# Antibody substitutions against an Actinomycetes dihydrofolate reductase

The target was dihydrofolate reductase from Actinomycetes.

Target sequence: MTNTSLGTAGPPELTLVAALTHDRVIGADGGIPWHLPEDFRHFKRLTMGGTLIMGRATFDSIGRALPGRRTIVVTRSPDWRATDVETAPNFEAAVRLAADGPGEGAVYIAGGAQIYTLALPRAHHMVLTHVDLDLPGDTYFPEWDATQWRVVERTAYDGFTVVTYDRVASPAPTAG

Starting antibody Fv (heavy chain H: and light chain L:, each numbered sequentially): VH: EVQLQESGAELMKPGASVKISCKATGYTFTDHSMEWIKQRPGHSLEWIGEIDPEYGDTYYNEKVKGKVTFTADASSNTAYMQLSSLTSEDSAVYYCARIHFALDYWGQGTTLTVSS VL: DIELTQSPATLSVTPGDSVSLSCRASQSVGFALHWYQQKSHESPRLLIKYASILESGIPSRFSGSGSGTDFTLSINSVETEDFGVYFCQQSKKRPWTFGGGTKLDIK

Modelled complex:
Amino acid sequence: MTNTSLGTAGPPELTLVAALTHDRVIGADGGIPWHLPEDFRHFKRLTMGGTLIMGRATFDSIGRALPGRRTIVVTRSPDWRATDVETAPNFEAAVRLAADGPGEGAVYIAGGAQIYTLALPRAHHMVLTHVDLDLPGDTYFPEWDATQWRVVERTAYDGFTVVTYDRVASPAPTAG
Amino acid sequence: EVQLQESGAELMKPGASVKISCKATGYTFTDHSMEWIKQRPGHSLEWIGEIDPEYGDTYYNEKVKGKVTFTADASSNTAYMQLSSLTSEDSAVYYCARIHFALDYWGQGTTLTVSS
Amino acid sequence: DIELTQSPATLSVTPGDSVSLSCRASQSVGFALHWYQQKSHESPRLLIKYASILESGIPSRFSGSGSGTDFTLSINSVETEDFGVYFCQQSKKRPWTFGGGTKLDIK
Repeated sequence: MTNTSLGTAGPPELTLVAALTHDRVIGADGGIPWHLPEDFRHFKRLTMGGTLIMGRATFDSIGRALPGRRTIVVTRSPDWRATDVETAPNFEAAVRLAADGPGEGAVYIAGGAQIYTLALPRAHHMVLTHVDLDLPGDTYFPEWDATQWRVVERTAYDGFTVVTYDRVASPAPTAG
Repeated sequence: EVQLQESGAELMKPGASVKISCKATGYTFTDHSMEWIKQRPGHSLEWIGEIDPEYGDTYYNEKVKGKVTFTADASSNTAYMQLSSLTSEDSAVYYCARIHFALDYWGQGTTLTVSS
Repeated sequence: DIELTQSPATLSVTPGDSVSLSCRASQSVGFALHWYQQKSHESPRLLIKYASILESGIPSRFSGSGSGTDFTLSINSVETEDFGVYFCQQSKKRPWTFGGGTKLDIK
């Protein structure tokens, strides 16, 4: 009886977590274009106790499943495996798998670009590190509609700013 | 003012161990990772590795695996590098440096001389 | 490991000359290439990060350019305090590596 009520909980709230330039560059030549351990330390603090959903390239960039959180990697390769990693064949399956988890921790979307693009329409939150580098790249964070998002926290550091955004209610359902 | 103050010069015998310190002032020590750099006389700079002073994560150059151990003490704002089983090839100046996109602040260097 | 080759090894100039120092990587480092100056008996000092971004407090006569495998540090109108050794360094792929340096000498 009680297990059934837990299994009918709505879809998890999704938080996008990314670092990007002002032109939304998140990658170049198959990797992150900058070395900024302060931001990776922030990412580790933020995501502790939660569930991470990421693509294979992002996982390879981190190098391992981070302790203290659940890691789900989206991959079409059925034989791909990594220590302490769960796999899903696509983003929708990853979200469903995250919803079945033992914890009530937040679900974080850690990239890359394709995963961010799929998650953005469904996300309630974004935690974005705006890096003060003007670097070209080949991989971008998706454009978002600023009218659908409110800044709720902003922390300036030397060379980057971490901004937390919450999705606001749709401004104009067709009722108006 | 960001400053990194390293421990003084060391004269050591082969086979010994030494611990070099790097005391940080002028910023929040746990907010920035610390890197260690070796420079032998007449040679370029060689990256030894990096420590995250908050979580203790370390990354070592494979060339120094088993030779070098990093630690950090947040209560004293000090990073440490221990070198073991010293040989004459370990004779060099050793720098600590703060990483912020690049190595933006450097210690004054610690000269290590290993001789029999 | 990514190898960085600097040229020339030594460059002799008269104060007021403009110079360019080359750094070539064995494989692409994108823009993750940094320049340092080391004067005699001193620690290195960061000049340029990410190929072209001037570090705060560095004179505007220094500039950097390039991407991928070929990078240049330029000094317009060399001053007497600019003499020393210049190193490039990549941070694209661990282990981080440095070039062999270019010594800038007075002619």

Every structure and binding effect below came from computation, so each is a plausible estimate rather than a measurement.

## 1. H:D52G and L:F31H

The mutant carrying H:D52G and L:F31H was predicted to bind far more weakly than the starting design, which remained the incumbent, or best design so far. In CDR-H2, H:D52 had formed salt bridges with the target's R41 and K44, while L:F31 in CDR-L1 had rested against target L135 and P136. Glycine removed the acidic side chain, and histidine made a hydrophobic contact more polar. The mutant had no reliable docked position, and either substitution could have been responsible.

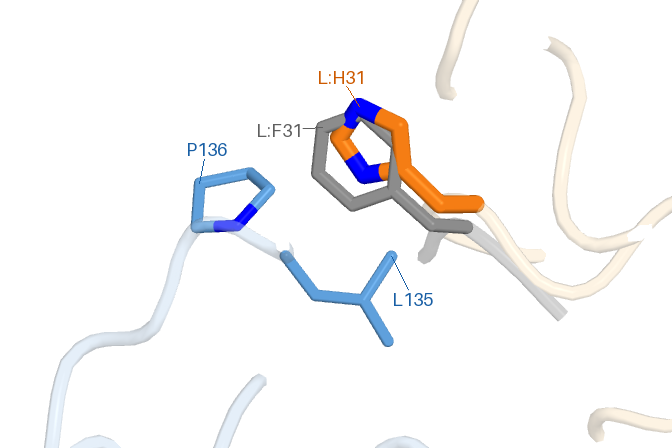
L:F31H beside target L135 and P136, with the old side chain in gray, the new one in orange and target residues in blue. The close-ups each come from a single predicted structure, whose polar contacts are dashed; some don't hold up in repeat predictions, and the text doesn't count them.

## 2. H:I99F

H:I99F, in CDR-H3, was predicted to weaken binding and was dropped. Phenylalanine touched target H35 and P37 just as isoleucine had, but its neighbors lost contacts. H:E50 no longer hydrogen-bonded to target H35, and H:F101 lost both its contact with target W34 and its backbone hydrogen bond to target H35. The larger ring probably crowded this part of the interface.

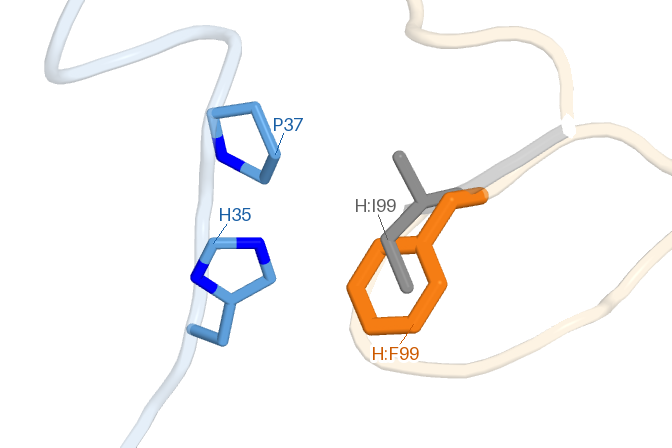
H:I99F with target H35 and P37.

## 3. H:E35Y and H:D57Q

Combining H:E35Y with H:D57Q gave a mutant predicted to bind much more weakly, so the incumbent stayed. H:E35 in CDR-H1 had hydrogen-bonded to target H35, and H:D57 in CDR-H2 had formed a salt bridge with target K44. Tyrosine added bulk, and both substitutions removed negative charge from a binder facing basic residues. No dependable pose emerged to show which mattered more.

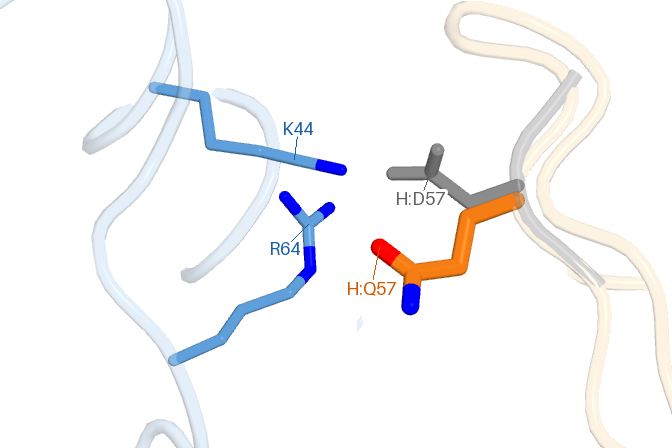
H:D57Q near target K44 and R64, with the mutant overlaid on the incumbent's pose.

## 4. H:D57Y and L:Y50R

With H:D57Y and L:Y50R, predicted binding was far weaker, and neither was kept. Tyrosine could not reproduce the salt bridge from H:D57 to target K44. In CDR-L2, L:Y50 had laid its ring against target W34, L133 and L135 and hydrogen-bonded to the backbone of target H35. A charged arginine plausibly suited that hydrophobic patch poorly, though the mutant could not be placed with confidence.

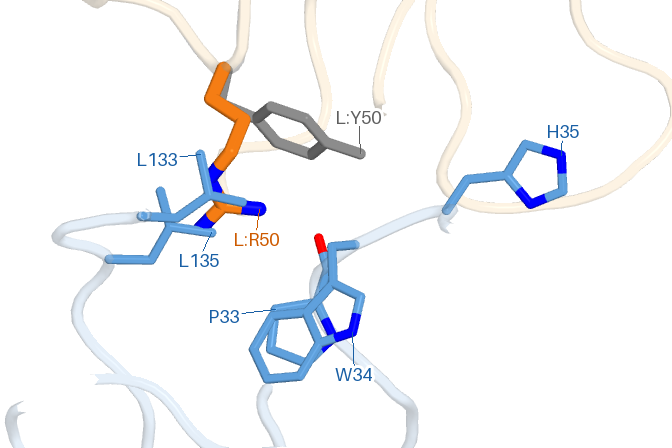
L:Y50R among target P33, W34, H35, L133 and L135, with the mutant overlaid on the incumbent's pose.

## 5. H:F101L and L:F31Q

The H:F101L and L:F31Q mutant was predicted to bind far more weakly than the incumbent and was set aside. H:F101 in CDR-H3 had nestled among target W34, L36, V131, L133 and G159, with its backbone hydrogen-bonded to that of target H35. Leucine offered a smaller hydrophobic group there, while glutamine replaced the ring lying against target L135 and P136. The pose became uncertain, and this pair alone could not separate the two effects.

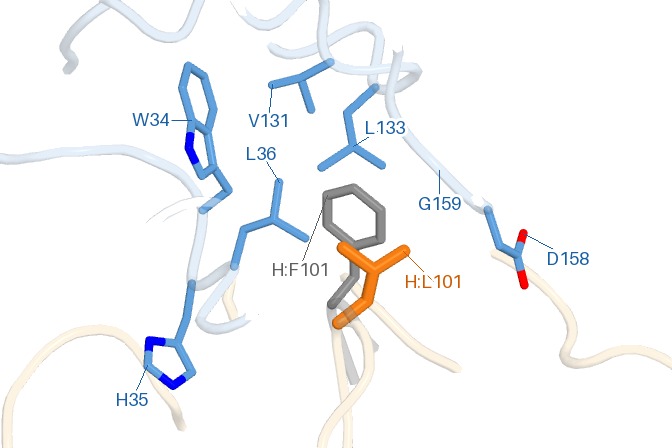
H:F101L with target W34, H35, L36, V131, L133, D158 and G159.

## 6. H:F101L

On its own, H:F101L was also predicted to bind far more weakly, leaving the incumbent in place. Again there was no credible pose, so this substitution was sufficient to account for the previous result. Hydrophobic character alone was evidently not enough. The pocket around target L36, V131 and L133 probably needed the size and flat shape of an aromatic ring.

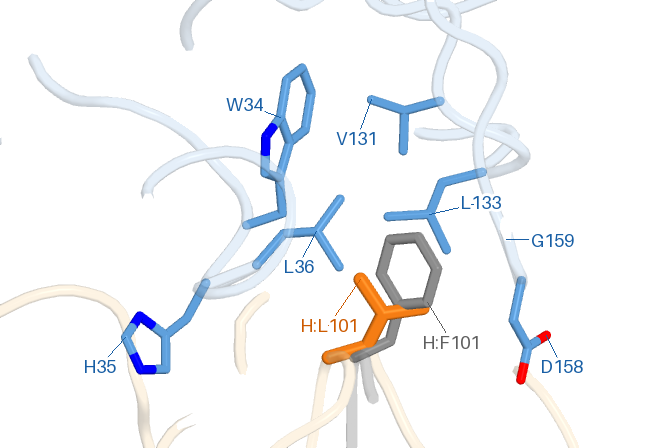
The single substitution H:F101L amid target W34, H35, L36, V131, L133, D158 and G159.

## 7. L:A32S and L:Y50F

Together, L:A32S and L:Y50F led to weaker predicted binding and were discarded. In CDR-L1, L:A32 had only grazed target P33, whereas serine hydrogen-bonded to its backbone. L:F50 kept the ring contacts with target W34, L133 and L135 but, lacking a hydroxyl, lost the bond to the backbone of target H35.

Elsewhere, L:K92 gained a hydrogen bond to the backbone of target D29, H:S33 lost its bond to target R41, and L:F31 slipped off target L135. The new bonds apparently did not repay the losses, though neither substitution was tested alone.

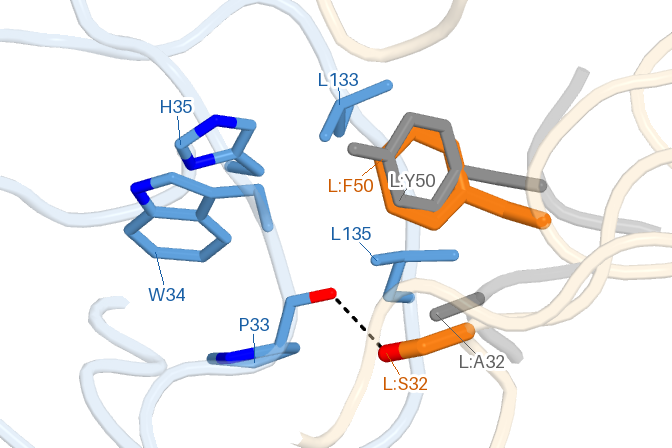
L:Y50F and L:A32S with target P33, W34, H35, L133 and L135.

## 8. H:Y55R and L:G30T

A mutant with H:Y55R and L:G30T was predicted to bind much more weakly and was not pursued. H:Y55 in CDR-H2 had lain along target R41, K44 and R45, while L:G30 in CDR-L1 had merely brushed target D29. Arginine would bring positive charge to an already positive helix face, and threonine would restrict a backbone that glycine left flexible. Without a trustworthy pose, both explanations remained inferences.

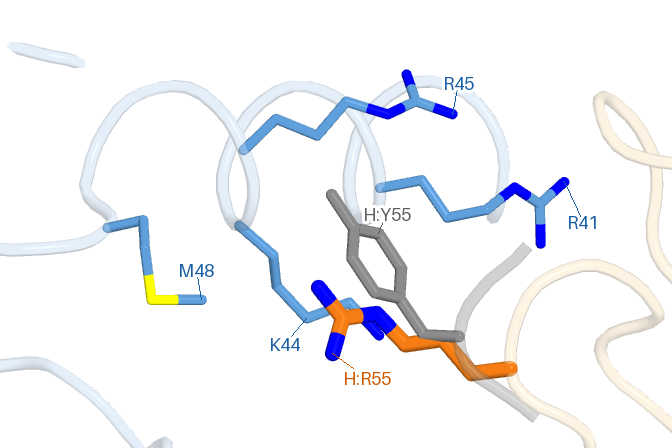
H:Y55R near target R41, K44, R45 and M48.

## 9. H:I99V

H:I99V was predicted to bind about as tightly as the incumbent, which was retained. Valine preserved the contacts with target H35 and P37 despite being one carbon shorter. Taken with H:I99F, this suggested that the site accepted a compact, branched side chain more readily than a bulky ring.

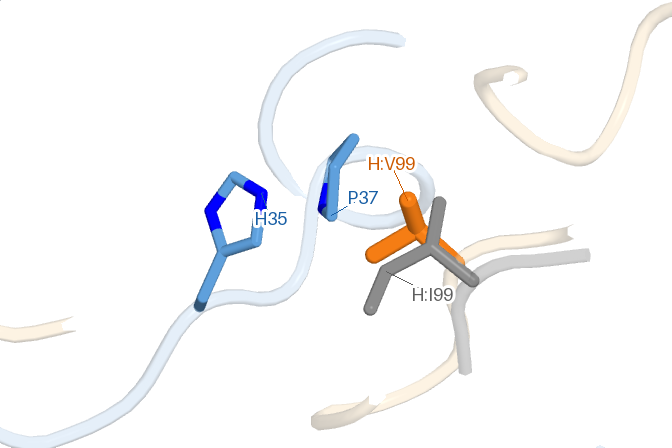
H:I99V with target H35 and P37.

## 10. H:H32Y

The H:H32Y mutant was predicted to bind more tightly and became the incumbent. In CDR-H1, histidine had both touched and hydrogen-bonded to target E38. Tyrosine kept the contact but gave up the hydrogen bond, so the contacts did not explain the gain. Its larger ring may simply have fitted better against the helix.

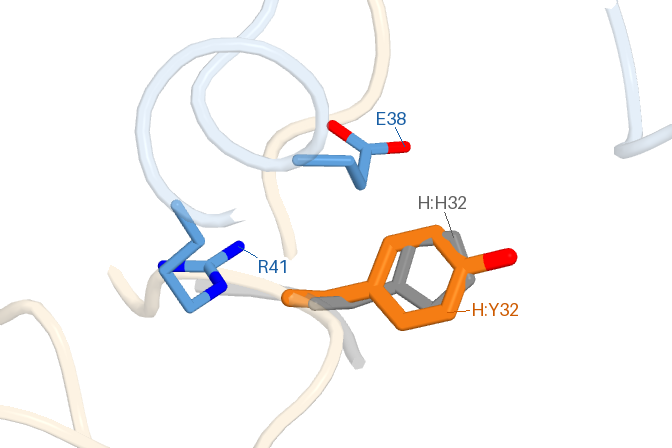
H:H32Y beside target E38 and R41.

## 11. H:Y32R and L:Y50H

Introducing H:Y32R and L:Y50H made predicted binding far weaker, and the H:H32Y incumbent stood. Arginine might have paired with target E38, but it also put positive charge near target R41 and removed the tyrosine ring. Histidine at L:50 offered less surface for target W34, L133 and L135, and a shorter reach toward the backbone of target H35. No convincing pose was found, and the blame could not be divided.

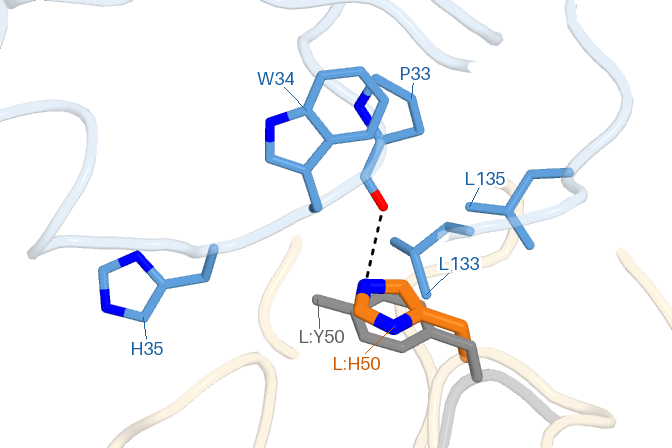
L:Y50H with target P33, W34, H35, L133 and L135.

## 12. H:D57Q and H:F101N

H:D57Q paired with H:F101N was predicted to bind far more weakly, so both were rejected. In the incumbent, H:D57 formed salt bridges with target K44 and R64, which neutral glutamine could not match. Asparagine put a small polar group where phenylalanine had filled a hydrophobic pocket. The mutant lacked a reliable pose, and since even leucine had fared badly at H:101, the loss of that ring was a likely cause.

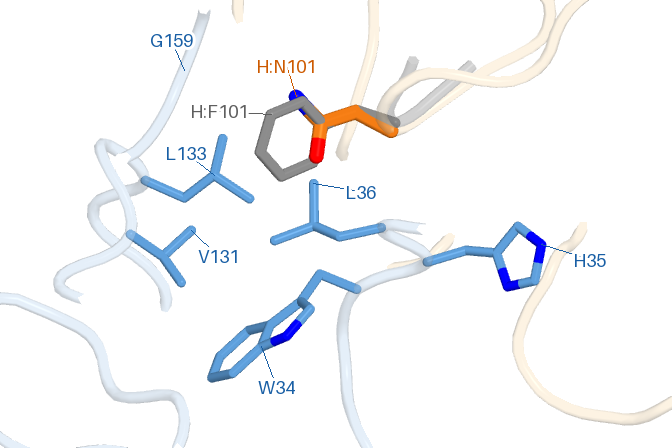
H:F101N among target W34, H35, L36, V131, L133 and G159.

## 13. H:S33T and H:D52H

For H:S33T with H:D52H, the prediction was much weaker binding, and the incumbent was unchanged. H:S33 in CDR-H1 had touched target P37 and hydrogen-bonded to target R41, which H:D52 also engaged along with target K44. Threonine kept a hydroxyl but added a methyl group, and histidine removed the negative charge. The docking was too uncertain to interpret, but both mutants lacking H:D52 were consistent with a need for its salt bridges.

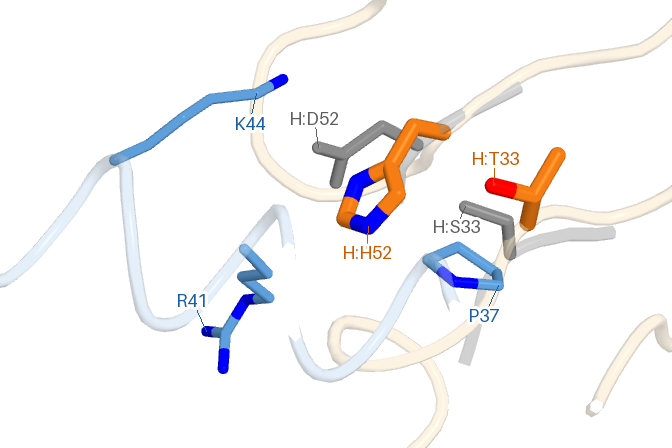
H:D52H and H:S33T with target P37, R41 and K44.

## 14. L:F31Q and L:W96F

The mutant bearing L:F31Q and L:W96F was predicted to bind more tightly and replaced the incumbent. Glutamine still lay against target L135 and P136, showing that this contact did not require a ring. In CDR-L3, the smaller phenylalanine kept tryptophan's contact with target H35.

L:S28 gained a hydrogen bond to target D29, while H:F101 lost its contact with target W34 and its backbone bond to target H35. H:I99F had incurred those same losses, so they did not decide the outcome by themselves. A small shift in fit may have helped, but neither substitution could be credited separately.

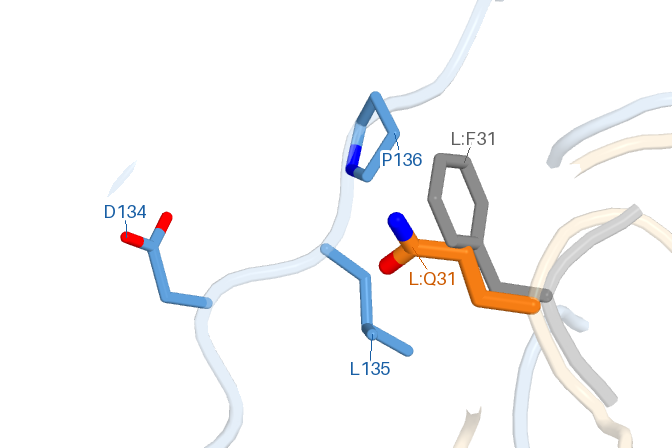
L:F31Q beside target D134, L135 and P136.

## The final design and what the target wants

The best design carried H:H32Y, L:F31Q and L:W96F. It was predicted to bind far more tightly than the starting design, with moderate confidence in the modelled interface.

Final sequence: VH: EVQLQESGAELMKPGASVKISCKATGYTFTDYSMEWIKQRPGHSLEWIGEIDPEYGDTYYNEKVKGKVTFTADASSNTAYMQLSSLTSEDSAVYYCARIHFALDYWGQGTTLTVSS VL: DIELTQSPATLSVTPGDSVSLSCRASQSVGQALHWYQQKSHESPRLLIKYASILESGIPSRFSGSGSGTDFTLSINSVETEDFGVYFCQQSKKRPFTFGGGTKLDIK

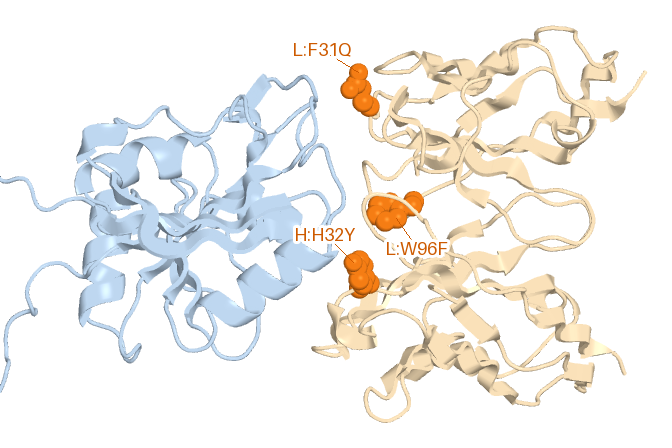
The final complex, with the target in pale blue, the binder in pale orange and side chains that differ from the start as orange spheres.

The predictions favored an aromatic anchor at H:F101, set among target L36, V131, L133 and G159. Beside it they favored L:Y50, with its ring on the target's hydrophobic patch and its hydroxyl at the backbone of target H35. Facing the target's basic R41, K44, R45 and R64, the best design kept the acidic H:D52, H:E54 and H:D57, together with H:Y55 and the small H:S33. H:E54 was never varied, and the evidence for the others, as for L:Y50, came from paired substitutions.

Tyrosine was preferred to histidine at H:32, against target E38, and either isoleucine or valine suited H:99. Glutamine at L:31 and phenylalanine at L:96 were favored as a pair. The predictions argued against shrinking H:F101 or placing a bulky ring at H:99 and, less directly, against removing negative charge or adding positive charge opposite the target's basic helix.